The binder covers a surface of the tail terminator protein made up of one face of a helix, the neighbouring strands, and a short helical turn with nearby loops, where aromatic and aliphatic side chains lie among acidic and other polar ones. The binder is a helical miniprotein of 92 residues.

Target: MKREWVRYFVQQLKSLVEDDAVVIYEEDVCEKMQDIFDTIPVKYNMNIIAEEMFGGEAYYFKLVGNNNKEEFMELANNLEYLLRNNMVVVKSYTDFNNICNVIGRLGIKHKREVETNFAYERIWVIGIDREWK

Starting binder: RRTLDLSKPENRELFAAASKNLANLAAFVDPDDPERVAKFDRRMQSLLRNGPGLSEELDELARRYRAAPSGSLEKLVLGFKIGVAADRIARQ

Nothing here has been assayed: all structures and effects on binding are a model's predictions. Each mutant is built on and compared with the baseline, the best design so far. Residues belong to the binder unless marked as the target's.

Problem: Categorise the predicted effect of K20Y with K39Y: affinity-enhancing, affinity-reducing or affinity-neutral?

Solution: Strongly affinity-reducing, as modelled. In the baseline, Lys20 lies against target Ser15 and forms salt bridges with target Glu18 and Asp19, while Lys39 pairs with target Glu26. The mutant cannot be placed reliably. Tyrosine is uncharged, so lost attraction to these carboxylates is a likely cause.

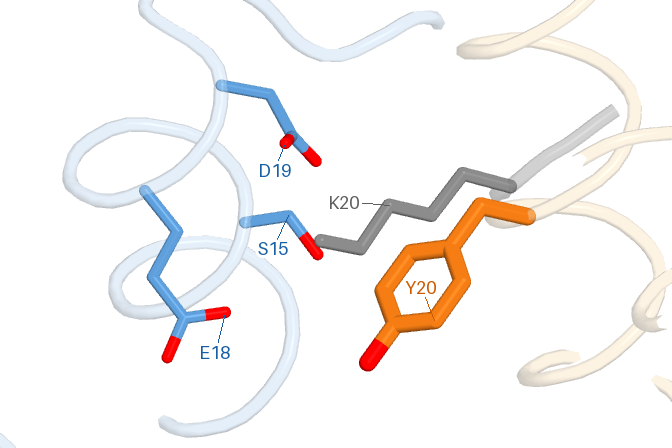
K20Y, with the old side chain gray, the new one orange, and target Ser15, Glu18 and Asp19 blue. Dashes in these pictures mark polar contacts in a single prediction; the text follows the consensus of the predictions, so the two can differ.

Problem: Is predicted binding preserved in the L22W, R43Y mutant?

Solution: No, it is predicted to fall. Leu22 and Arg43 both rest on target Tyr25, and Arg43 hydrogen-bonds to the target backbone at Tyr25, Phe54, Gly56 and Glu57. The mutant's binding geometry is uncertain, but the bulky rings may crowd target Tyr25, and tyrosine cannot reproduce arginine's spread of hydrogen bonds.

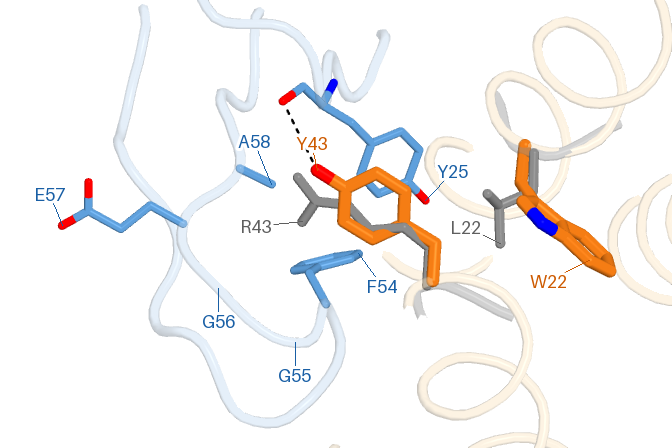
R43Y and L22W beside target Tyr25 and the stretch from Phe54 to Ala58.

Problem: Can the L14N, K39Y mutant out-bind the baseline in the model?

Solution: No, its predicted binding falls far short, with no dependable bound structure. Leu14 normally sits against target Ile49, Phe54 and Tyr60, a hydrophobic patch that probably suits polar asparagine poorly. The charge that pairs Lys39 with target Glu26 also goes, so the blame cannot be divided.

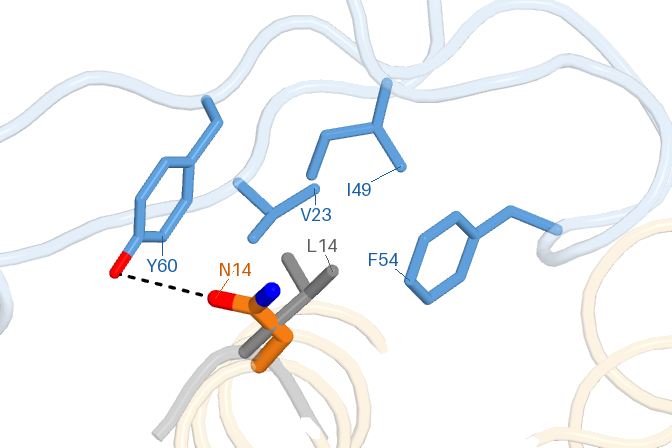
L14N among target Val23, Ile49, Phe54 and Tyr60.

Problem: Is R2V with L14Y predicted to be affinity-enhancing, affinity-reducing or affinity-neutral?

Solution: Affinity-reducing, by prediction. Arg2 only grazes target Glu52 and Met53, which makes the change at Leu14 the likelier cause. Tyrosine may be too large for the hydrophobic patch, though the mutant's placement is too uncertain to show this.

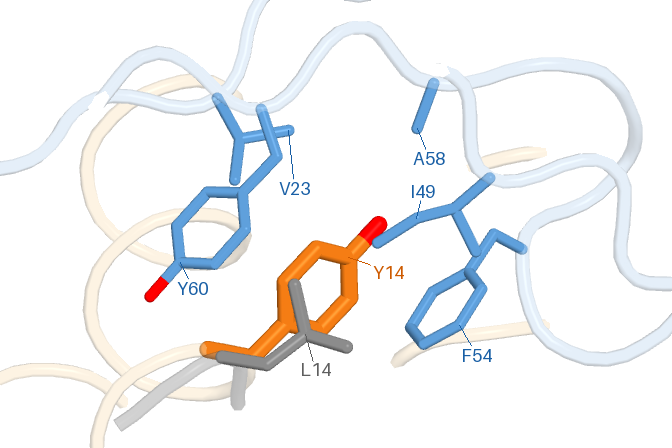
L14Y with target Val23, Ile49, Phe54 and Tyr60.

Problem: Does the A17E, R42I mutant preserve modelled binding?

Solution: No, modelled binding is greatly reduced, and no trustworthy complex emerges. Ala17 touches target Val22 and Val23, whereas Arg42 hardly reaches target Gly55. Glutamate at 17 would bring a negative charge to a nonpolar spot near target Asp19, a plausible penalty.

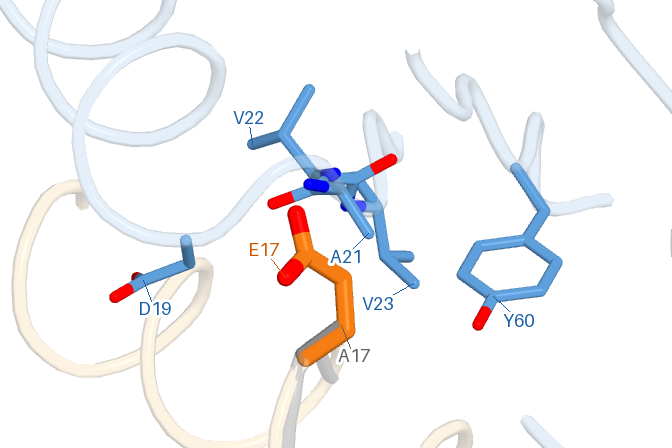
A17E, laid onto the baseline's pose, near target Asp19, Val22 and Val23.

Problem: Is the A17H, S46G mutant expected to out-bind the baseline?

Solution: Yes, by a wide predicted margin, and it becomes the baseline. His17 reaches further than alanine, touching target Asp19, Ala21, Val23 and Tyr60. Gly46 gives up serine's packing against target Phe54 and its hydrogen bond to the backbone of target Gly55. Meanwhile, Leu4 and Leu47 gain contact with target Phe54, and Asn50 bonds to the backbone of target Met53.

These gains apparently outweigh the loss of Glu13's salt bridge to target Lys62 and Arg43's bond to target Phe54. Histidine may fill spare room while glycine lets the second helix settle differently, but neither is tested alone.

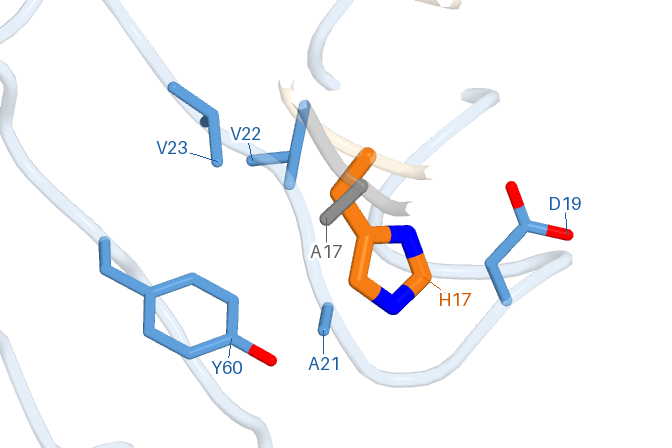
A17H with target Asp19, Ala21, Val22, Val23 and Tyr60.

Problem: Is the computed effect of A18Q with K39E affinity-enhancing, affinity-reducing or affinity-neutral?

Solution: Affinity-reducing, as computed. Gln18 adds a hydrogen bond to the backbone of target Met53 but loses alanine's contact with target Val23. Reversing the charge at 39 removes the salt bridge to target Glu26, and Leu47 leaves target Phe54. The new hydrogen bonding probably fails to repay these losses.

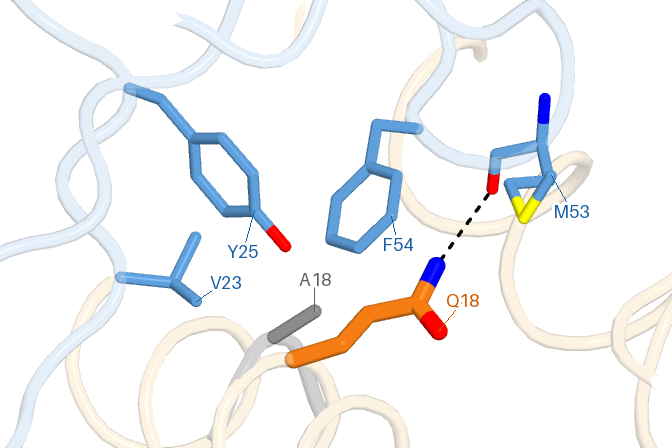
A18Q beside target Val23, Tyr25, Met53 and Phe54.

Problem: Is predicted binding preserved in the H17F, R49Q mutant?

Solution: No, it is predicted to drop sharply. Phe17 gains target Val22 and Phe54 but loses target Asp19, and Leu14 comes away from target Ile49 and Tyr60, suggesting competition for that patch. Gln49 also lacks arginine's hydrogen bond to the backbone of target Glu52. Either substitution could be responsible.

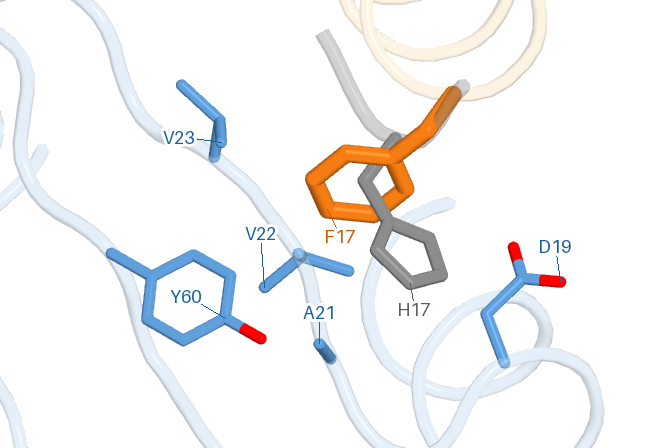
H17F with target Asp19, Ala21, Val22, Val23 and Tyr60.

Problem: Can the N24Q, R43H mutant out-bind the baseline in the model?

Solution: Yes, it is predicted to, and both substitutions are carried forward. Asn24 simply touches target Gln11, whereas the longer Gln24 hydrogen-bonds to target Gln12 and Ser15. His43 stays against target Tyr25 and Gly56, trading arginine's backbone bonds for a bond to the backbone of target Phe54. Lys39 gains a bond to the backbone of target Tyr25. Better-placed polar groups may explain the pair's advantage.

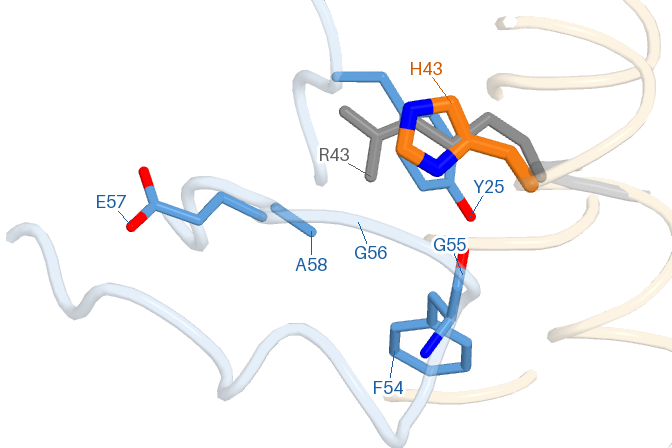
R43H beside target Tyr25, Phe54, Gly55, Gly56 and Glu57.

Problem: Categorise F28Y with R49L, as modelled: affinity-enhancing, affinity-reducing or affinity-neutral?

Solution: Affinity-reducing in the model. Tyr28 adds a hydrogen bond to target Gln11 but loses phenylalanine's contact with target Arg7. Leucine's side chain cannot replace Arg49's bond to target Glu52, and Leu47 slips off target Phe54. The added hydroxyl seems insufficient compensation.

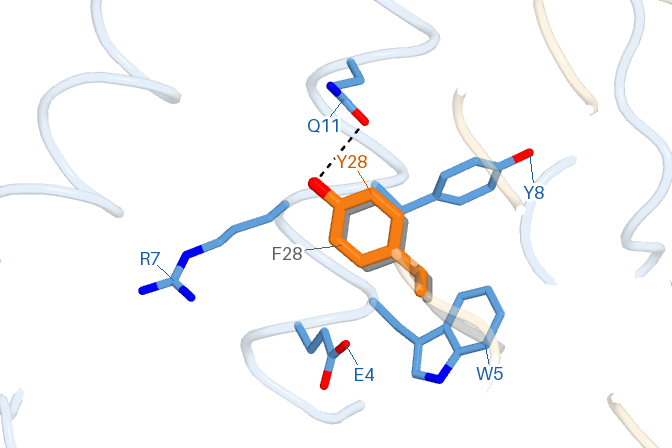
F28Y along target Glu4, Trp5, Arg7, Tyr8 and Gln11.

Problem: Does the A18M, R36K mutant preserve computed binding?

Solution: No, computed binding is reduced. Met18 reaches the same partners as alanine, while Leu14 loses target Phe54 and His17 loses target Asp19 and Val23, perhaps because the extra bulk props the helix away. Lys36 keeps arginine's salt bridge to target Glu26 but not its packing against target Trp5.

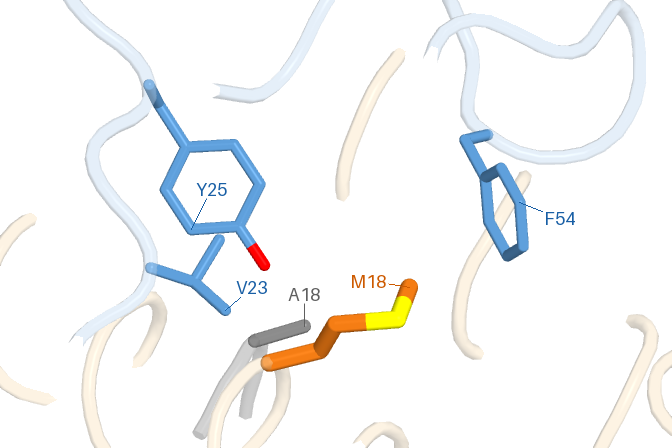
A18M with target Val23, Tyr25 and Phe54.

Problem: Is the L25Q, R49P mutant expected to out-bind the baseline?

Solution: No, it is expected to fall far short. Gln25 exchanges leucine's packing against target Trp5 and Tyr8 for a hydrogen bond to target Glu26. Pro49 loses the bond to target Glu52 and may distort the second helix, where Arg36, Lys39 and Asn50 also lose contacts.

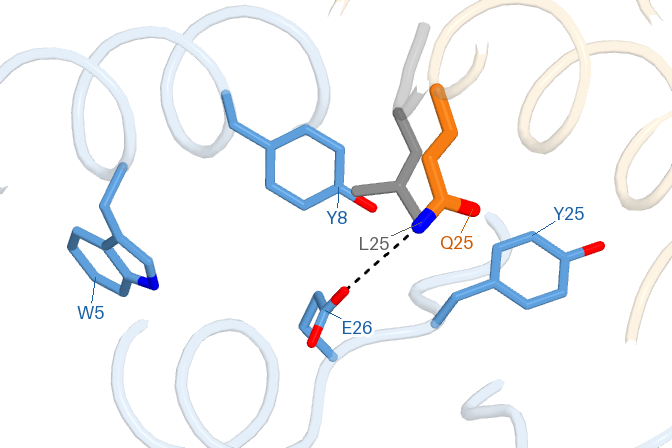
L25Q among target Trp5, Tyr8, Tyr25 and Glu26.

Problem: Is N21G with F40Y predicted to be affinity-enhancing, affinity-reducing or affinity-neutral?

Solution: Affinity-enhancing, by prediction, so this mutant becomes the baseline. The contacts do not explain why. Gly21 gives up asparagine's hydrogen bonds to target Tyr8, Gln12 and the Val23 backbone, and neither Phe40 nor Tyr40 touches the target consistently. Burying an amide costs hydration, so removing it might help, but that is conjecture.

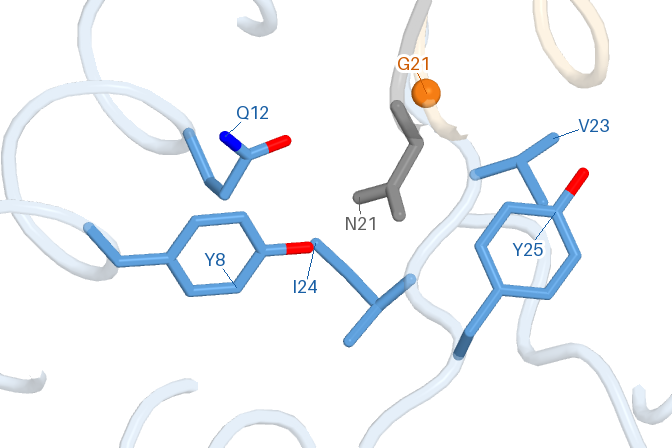
N21G near target Tyr8, Gln12, Val23 and Tyr25.

Problem: Is predicted binding preserved in the Q24D, R42Q mutant?

Solution: Yes, essentially preserved in the model, and the baseline stays. Asp24 retains target Gln11 and Gln12 but loses the bond to target Ser15, which Lys20 picks up while releasing target Asp19. Arg2 gains a salt bridge to target Glu52, and position 42 remains peripheral. The exchanges appear to cancel.

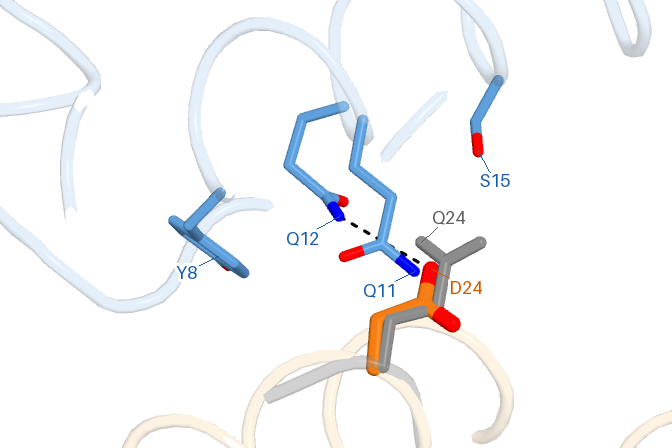
Q24D with target Tyr8, Gln11, Gln12 and Ser15.

Problem: Can the L14K, L25E mutant out-bind the baseline in the model?

Solution: No, predicted binding falls far short. Lys14 finds a salt bridge with target Glu51 but leaves the hydrophobic patch. Glu25 hydrogen-bonds to target Tyr8, yet loses leucine's packing against target Trp5, Tyr8 and Tyr25 and sits near the like charge of target Glu26. Charged groups seem poor replacements on these nonpolar surfaces.

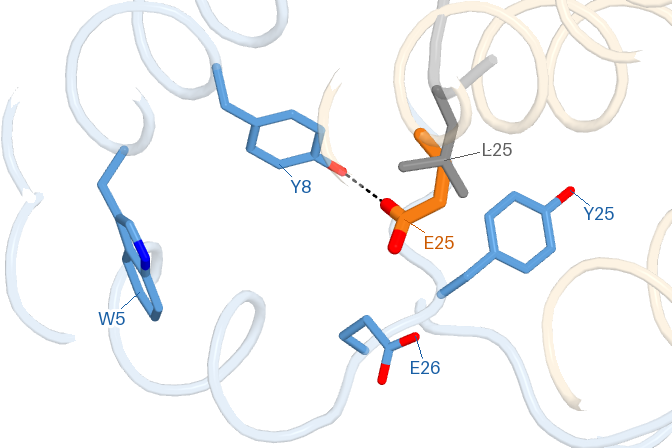
L25E among target Trp5, Tyr8, Tyr25 and Glu26.

Problem: Categorise the computed effect of H17M with G46Y: affinity-enhancing, affinity-reducing or affinity-neutral?

Solution: Affinity-reducing, as computed. Met17 keeps histidine's partners and adds target Asp19, while Tyr46 spreads over target Glu52 to Gly55, a stretch glycine scarcely meets. However, Leu4 and Leu47 lose target Phe54, and Arg49 loses its bond to target Glu52. The large ring may displace more useful contacts than it supplies.

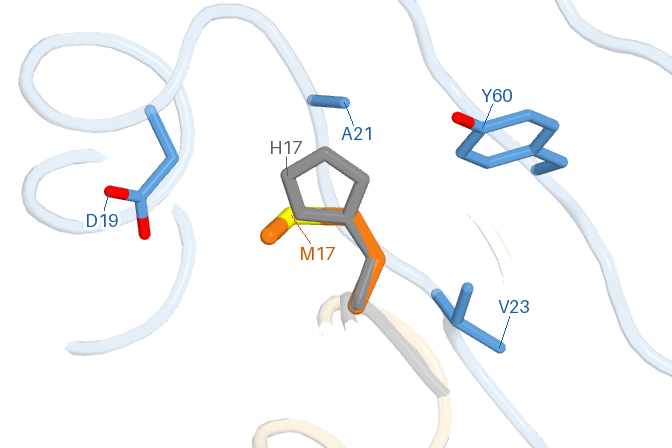
H17M with target Asp19, Ala21, Val23 and Tyr60.

The best design overall carries A17H, N21G, N24Q, F40Y, R43H and S46G. It is predicted to bind far better than the start, with a confidently modelled interface.

Final binder: RRTLDLSKPENRELFAHASKGLAQLAAFVDPDDPERVAKYDRHMQGLLRNGPGLSEELDELARRYRAAPSGSLEKLVLGFKIGVAADRIARQ

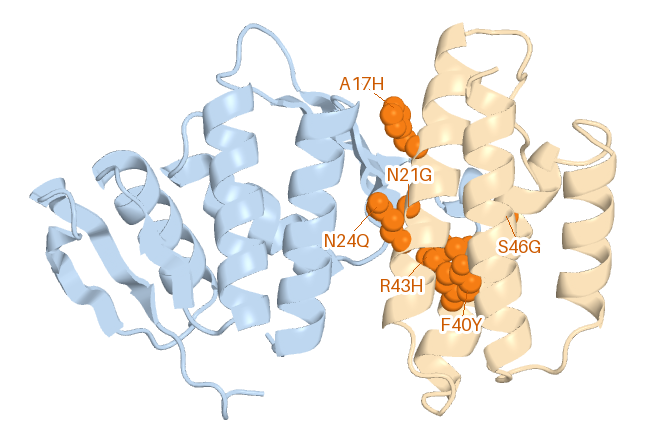
The final complex, with the target pale blue, the binder pale orange and side chains that differ from the start as orange spheres.

For this target, the predictions favor nonpolar anchors: Leu14 against target Ile49, Phe54 and Tyr60, Leu4 and Leu47 around target Phe54, and Leu22, Leu25 and Phe28 across the patch of target Trp5, Tyr8 and Tyr25. Around these they favor positive side chains, with Lys20 and Arg91 at target Asp19, Arg36 and Lys39 at target Glu26, and Arg49 at the backbone of target Glu52. They also favor histidine at 17 and 43, a hydrogen-bonding residue such as glutamine at 24, and small residues at 18, 21 and 46.

They disfavor polar or charged replacements at 14 and 25, loss of the positive side chain at 39 or 49, and added bulk at 18 or 46. Because the substitutions come in pairs, each preference for a single position remains an inference.